# Mutational analysis of a nanobody designed against Imm1

The target is Imm1, the immunity protein of a predicted polymorphic toxin system from Micromonospora.

Target sequence: MTYRIIWTGNNRVVSSVAEVDAALDEAATASVASLPVVVTVLPAGSEHLSPFDDDFPDSLEVGIGHPDRGFVRWMGDGGGYGYEPGLSPGPDGLRFDYGGQPVFPEPDELRVTPVATLQAVRDFISTGTRPAHLLWRTPMDAH

Starting nanobody, numbered sequentially along the chain: QVQLQESGGGLVQAGGSLRLSCAASGNTSGIAPMGWYRQAPGKEREFVAAIFINGFPFYADSVKGRFTISRDNAKNTVYLQMNSLKPEDTAVYYCASDRDSYWGQGTQVTVSS

Predicted starting complex, target first:
């Protein structure tokens, strides 16, 4: 399966873990000179489909480049944010660059280490499924 | 809440060009994709184009190569440049943001032969 890896100013088509690792390393290295970044991972060939439709292919978004915390967001069935049990909520106000827009994940969305965040992308591109090394929670209902 | 305002529709001869704009206001903390659907009389609404906040575009096959979507994140505005227009492009064009929640009022595009 071929995937598209997107972060600010960059758009790469990858078909192997080695190509994914190279793209993620480049994205994380850029974040040392600037903010940590959000990386979008889409199946290749999704470019003609509506991202508004329920049948849009499963995809992943990750926050990388911060030394202590990342996030993993599942954009497929069930949705949710991945977390490592035993890792406390992350800091308030942690800023990521999402295509030139600042985003600030909630502390309970920042319950993933940088290593586990990168592994989530490798697992997704290898399996096409929601990464299994993390536990998953959906956003809490306001009730 | 998000409010969407379309502009730029009109009457144009086949082969001509139009540029649509959609400005978003209100709570625009800008994660949602924005894009365009269109609806011709007697037909179901169909996807035209969308763009993620990171600039990655999506196009229906019927418009790919003729239409270009872009966005200006500082202005929360999405543009649809429509070139090589055909009579079958005649429709009301609706701006959309978020899957289920926000639609504009629509702007009429009419392409005469």
């Amino acid at each position: 399966m071929t995937y598209r890896i997107i972060w600010t100013g960059n758009n790469r088509v990858v078909s192997s873990v080695a190509e994914v690792d190279a793209a993620l390393d480049e994205a994380a290295t850029a974040s040392v000179a600037s903010l940590p970044v959000v990386v979008t991972v889409l199946p290749a060939g999704s470019e003609h489909l509506s991202p508004f439709d329920d049948d849009f292919p499963d995809s992943l978004e990750v926050g990388i480049g911060h030394p202590d915390r990342g996030f993993v967001r599942w954009m497929g069935d069930g949705g949710g944010y991945g977390y490592e049990p035993g890792l406390s909520p992350g800091p308030d106000g942690l800023r990521f660059d999402y295509g030139g827009q600042p985003v600030f994940p909630e502390p309970d969305e920042l319950r993933v280490t940088p290593v586990a965040t990168l592994q989530a992308v490798r697992d997704f591109i290898s399996t096409g499924t929601r990464p299994a090394h993390l536990l998953w929670r959906t956003p809490m209902d306001a009730h | 809440q998000v409010q969407l305002q379309e502009s730029g529709g009109g009457l144009v001869q086949a082969g001509g060009s139009l540029r649509l704009s959609c400005a978003a206001s209100g709570n625009t903390s800008g994660i949602a994709p924005m894009g365009w659907y269109r609806q011709a009389p007697g037909k179901e609404r169909e996807f035209v184009a969308a763009i993620f906040i990171n600039g990655f575009p999506f196009y229906a096959d019927s418009v790919k190569g003729r239409f270009t979507i872009s966005r200006d994140n500082a202005k929360n505005t999405v543009y649809l440049q429509m070139n090589s227009l055909k009579p079958e492009d005649t429709a009301v064009y609706y701006c959309a943001s978020d899957r289920d929640s926000y639609w504009g009022q629509g702007t009429q595009v009419t392409v005469s032969s």

All structures and outcomes here are computed, and none has been tested by experiment.

## Round 1: Phe58Asn, Tyr59Lys and Ser97Gln

This variant is a poorer predicted binder than the starting design, which remains the baseline. In CDR2, Phe58 rests against the target's Leu42, Ser46, Glu47, Pro51 and Phe56. Asparagine keeps only the Glu47 packing and adds hydrogen bonds to the target backbone at Ser46 and Leu49. Positions 59 and 97 keep their contacts, so the lost hydrophobic packing is the likeliest cause.

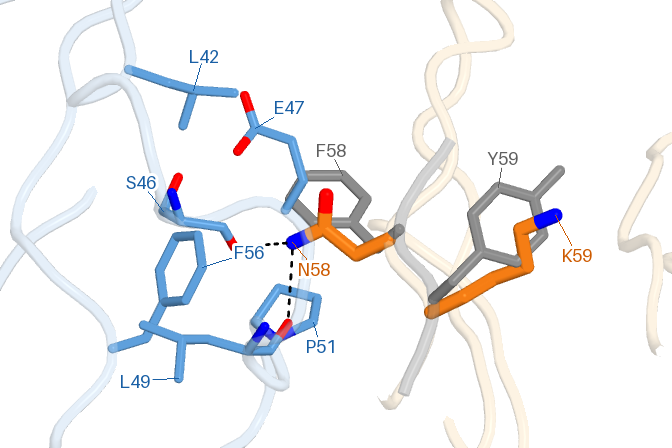
Phe58Asn and Tyr59Lys near target Leu42, Glu47 and Pro51, with old side chains gray, new ones orange and target residues blue. The close-ups each come from a single predicted structure, whose polar contacts are dashed; the text goes by what most predictions agree on, which may be fewer bonds.

## Round 2: Gly35Ile and Phe58Val

The pair underperforms badly in silico, yielding no reliable pose. Gly35, in CDR1, only grazes target Phe52 in the baseline. Isoleucine may crowd that ring, or valine may be too short to replace Phe58.

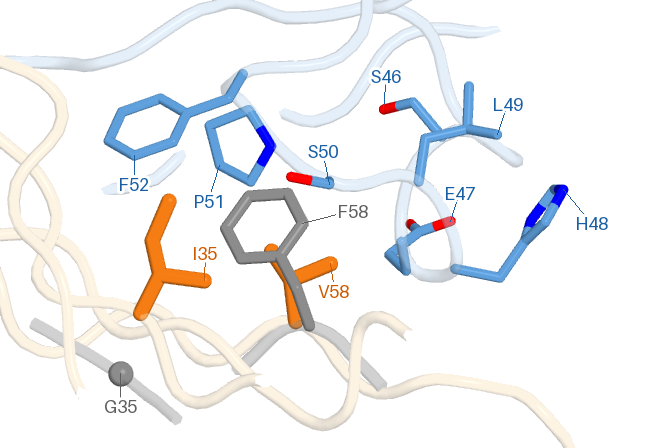
Phe58Val and Gly35Ile beside target residues Ser46 to Phe52.

## Round 3: Asn54Tyr

Tyrosine here makes a poorer predicted binder. Asn54, in CDR2, lies against target Ile6 and Tyr98 and hydrogen-bonds to Thr40. Tyrosine instead meets Val38, Glu61, Phe71 and Val103 as the nanobody shifts, and framework Tyr37 loses its hydrogen bond to target Asp53. The ring probably does not fit the original site.

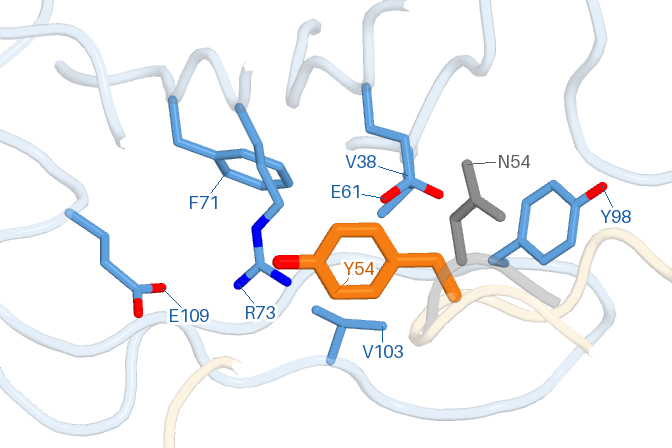
Asn54Tyr near target Val38, Glu61, Phe71 and Val103, with the old binder superimposed on the new pose.

## Round 4: Pro33Ser and Ile53Asp

The result is a far poorer predicted binder that cannot be placed with confidence. In the baseline, Pro33 of CDR1 touches target Phe52, and Ile53 of CDR2 touches target Tyr98 and Gln101. Both mutations put polar groups where nonpolar ones met aromatic rings, so either could be responsible.

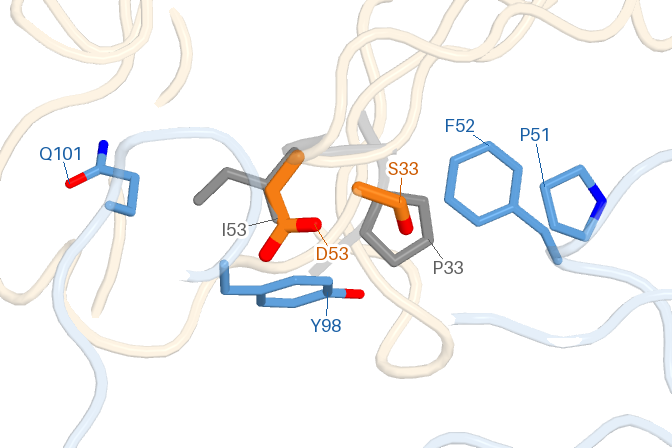
Ile53Asp and Pro33Ser, superimposed on the earlier pose, near target Pro51, Phe52, Tyr98 and Gln101.

## Round 5: Ala50Arg

This single mutation underperforms severely in silico and leaves no dependable pose. Ala50, in CDR2, sits against target Pro51 and Phe52. That nonpolar spot probably has neither room for arginine nor a partner for its charge.

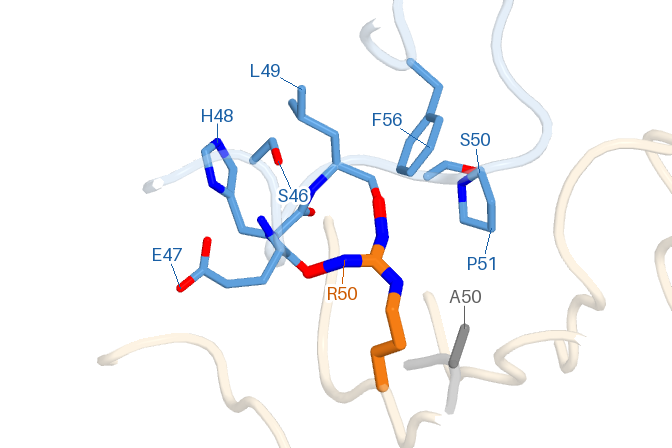
Ala50Arg beside target Ser46 to Pro51 and Phe56.

## Round 6: Ile53Pro

The proline variant outperforms the baseline in silico and replaces it. Pro53 keeps the contact with target Tyr98 but gives up Gln101, so added contact cannot explain the gain. Proline restricts the backbone and may hold CDR2 in a suitable shape.

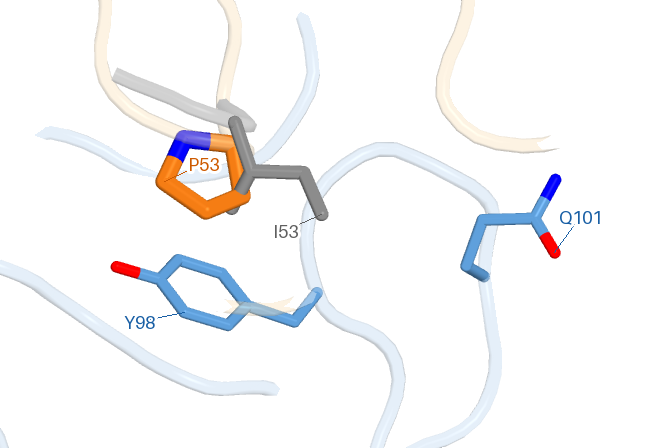
Ile53Pro beside target Tyr98 and Gln101.

## Round 7: Asn54Glu, Phe58Leu and Ala96Ile

Together these give a better predicted binder, and all are carried forward. Glu54 retains target Ile6, Tyr98 and the Thr40 hydrogen bond. It also reaches Trp7 and Thr8, bonds to the Thr40 backbone, and pairs backbone to backbone with Gly9.

Leu58 still covers target Glu47, Pro51 and Phe56, though not Leu42 or Ser46, while Ile96 in CDR3 meets target Phe52 as alanine did. The longer reach of glutamate is a plausible source of the gain, but no mutation is tested alone.

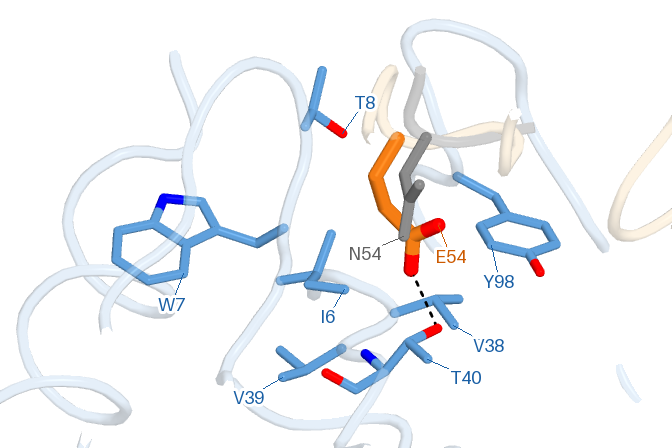
Asn54Glu among target Ile6, Trp7, Thr8, Thr40 and Tyr98.

## Round 8: Ala32Pro and Ser97Val

Predicted binding is essentially unchanged, and the baseline stands. Ala32 in CDR1 only brushes target Tyr98, as Ser97 in CDR3 does target Phe52, and neither replacement makes lasting contact. Binder Ile31 gains packing on target Tyr98, Gln101 and Val103 while Pro33 loses target Pro51, with no net benefit.

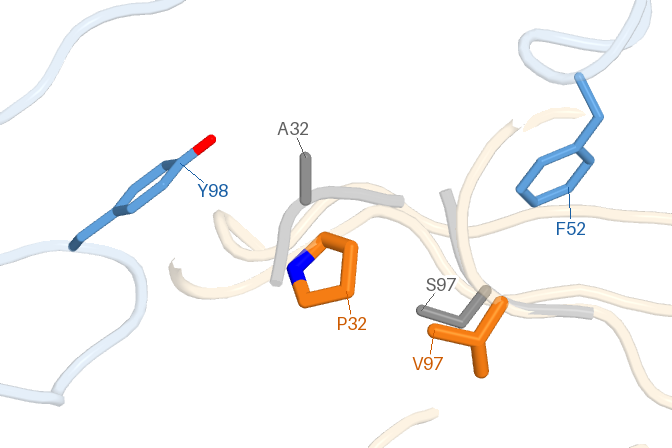
Ser97Val and Ala32Pro with target Phe52 and Tyr98.

## Round 9: Gly35Pro and Asp98Trp

In silico, this variant underperforms by a wide margin. Pro35 now presses on target Phe52, which position 98 in CDR3 touches as either residue. However, binder Pro33 and Tyr37 lose that ring, and framework Phe47 loses target Pro51. The added bulk may displace the existing packing.

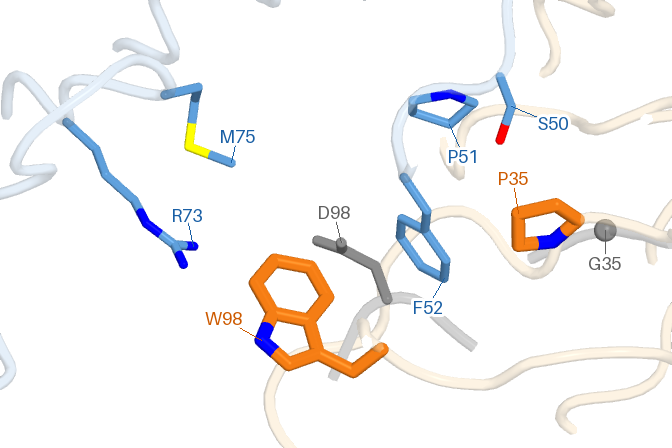
Asp98Trp and Gly35Pro near target Ser50, Pro51, Phe52 and Arg73.

## Round 10: Glu54Phe, Leu58Ser and Ile96Thr

A much poorer predicted binder results. Phe54 stays near target Ile6, Trp7 and Tyr98, but the hydrogen bonds to Gly9 and Thr40 disappear. Ser58 merely skims the target loop from His48 to Pro51, while Thr96 still meets target Phe52.

The pose shifts, and binder Tyr37 loses its bonds to target Ser50 and Asp53. This echoes round 3 and suggests that rings are unsuitable at 54, although the other mutations may contribute.

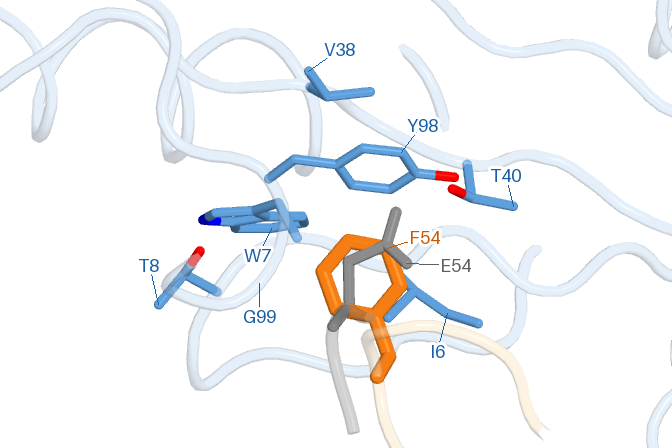
Glu54Phe near target Ile6, Trp7, Thr40 and Tyr98.

## Round 11: Ala32Val

The variant performs on a par with the baseline in silico and is not retained. Valine loses alanine's faint contact with target Tyr98 and forms no steady one of its own. As in round 8, position 32 appears peripheral.

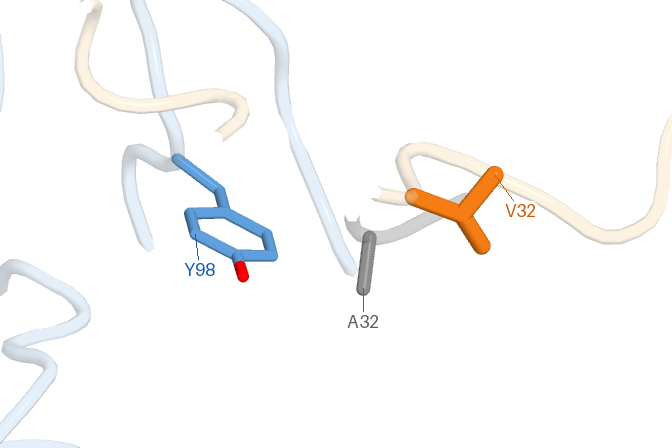
Ala32Val with target Tyr98.

## Round 12: Pro33Lys, Gly35Tyr and Phe52Tyr

This combination is a far poorer predicted binder, with no trustworthy pose. In the baseline, Pro33 lies on target Pro51 and Phe52, with Gly35 close to the latter, while the binder's own Phe52, in CDR2, touches target Leu42. Charge and bulk in CDR1 may obstruct the target loop, though the new hydroxyl at 52 could also interfere.

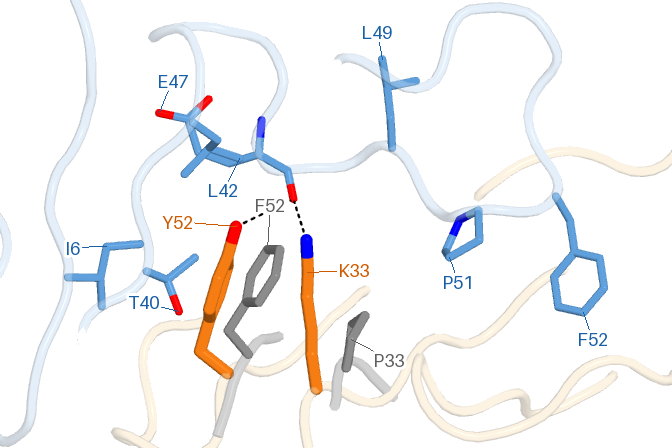
Phe52Tyr and Pro33Lys near target Leu42, Pro51 and Phe52.

## Round 13: Pro53Asp and Ile96Leu

These mutations underperform markedly in silico. Asp53 still touches target Tyr98, and Leu96 still touches target Phe52. Yet the neighbouring binder residue Glu54 loses Thr8 and its bonds to the target backbone at Gly9 and Thr40. Aspartate may unsettle CDR2 or repel the adjacent glutamate, although Leu96 cannot be excluded.

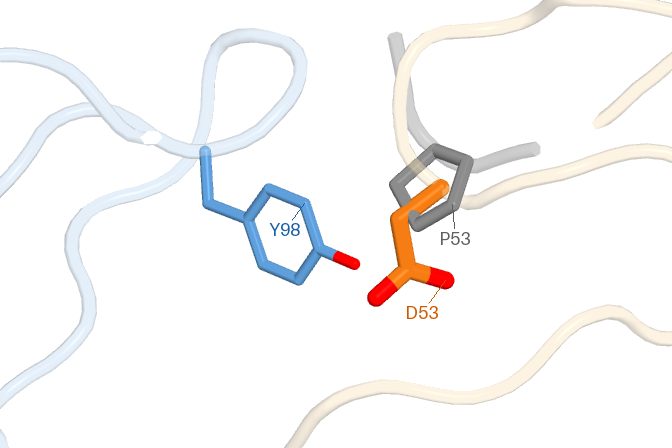
Pro53Asp beside target Tyr98.

## Round 14: Phe52Leu and Tyr59Val

The variant is a better predicted binder and becomes the baseline. Leu52 only lightly touches target Ile6, Thr40 and Leu42, where phenylalanine packed on Leu42. Val59 preserves the backbone hydrogen bond to target Glu47.

Elsewhere, binder Ile31, Asp61 and Asn73 gain contacts with target Tyr98, His48 and Gln101, respectively, while Pro33 loses target Pro51. Smaller side chains may let the nanobody settle better, but the contacts offer no clear explanation.

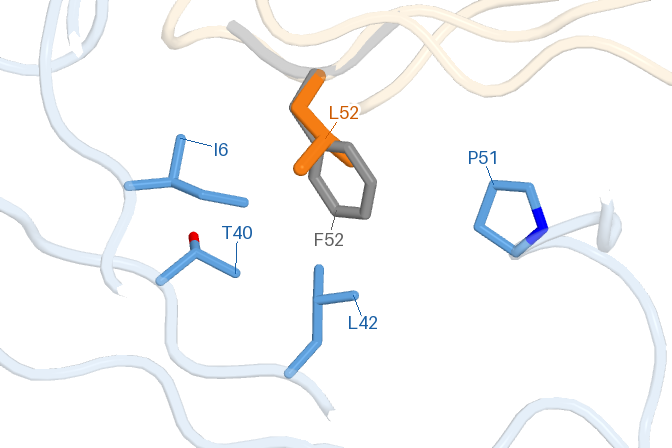
Phe52Leu near target Ile6, Thr40, Leu42 and Pro51.

## Round 15: Pro53Arg and Val59Tyr

The pair neither outperforms nor underperforms appreciably in silico, so the baseline is kept. Arg53 lies against target Tyr98 and hydrogen-bonds to its backbone, while Tyr59 maintains the bond to target Glu47. Binder Pro33 regains target Pro51, but Ile31, Ala50 and Asp61 each lose packing. Position 53 evidently need not be proline or nonpolar.

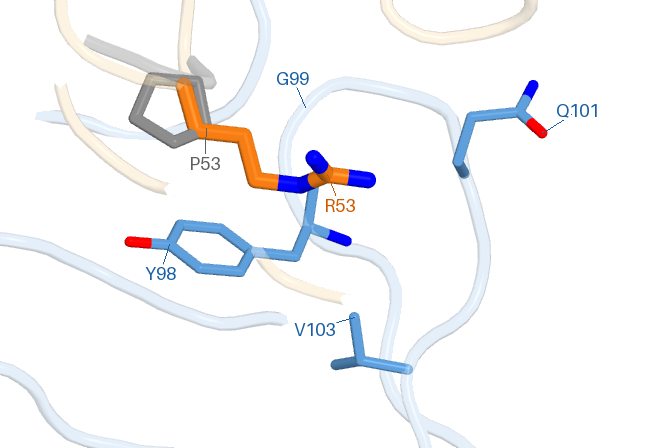
Pro53Arg near target Tyr98, Gly99, Gln101 and Val103.

## The final design and what the predictions favor

The best design comes from round 14 and carries Phe52Leu, Ile53Pro, Asn54Glu, Phe58Leu, Tyr59Val and Ala96Ile. It is a far better predicted binder than the starting nanobody, and its interface is modelled with confidence.

Final sequence: QVQLQESGGGLVQAGGSLRLSCAASGNTSGIAPMGWYRQAPGKEREFVAAILPEGFPLVADSVKGRFTISRDNAKNTVYLQMNSLKPEDTAVYYCISDRDSYWGQGTQVTVSS

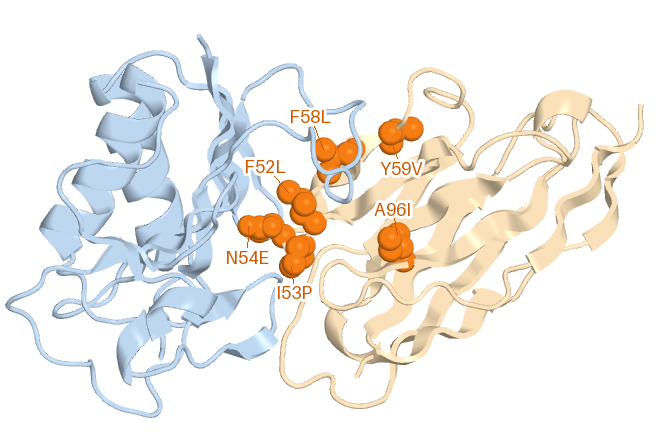
The final complex, with the target pale blue, the binder pale orange and side chains that differ from the start as orange spheres.

The predictions favor a close, largely nonpolar fit around target Pro51 and Phe52, supplied by binder Pro33, Tyr37, Phe47, Ala50 and Ile96. Tyr37 also hydrogen-bonds to target Ser50 and Asp53. Position 50 is best left small, and probably so is 35, where every replacement, always alongside other mutations, fares much worse.

In CDR2, the predictions favor glutamate at 54, bonded to target Gly9 and Thr40, and proline at 53 against target Tyr98, with arginine apparently tolerated. Leucine suits 52, and leucine or phenylalanine suits 58. The unmutated binder Phe56 covers target Arg4, Ile6, Asn11 and Glu47. Position 59 binds through its backbone and accepts valine or tyrosine, while 32 and 97 seem to contribute little.

The clearest choices to avoid are arginine at 50 and an aromatic ring at 54. Combined mutations also argue, less directly, against aspartate at 53, polar residues at 33, and small or polar residues at 58.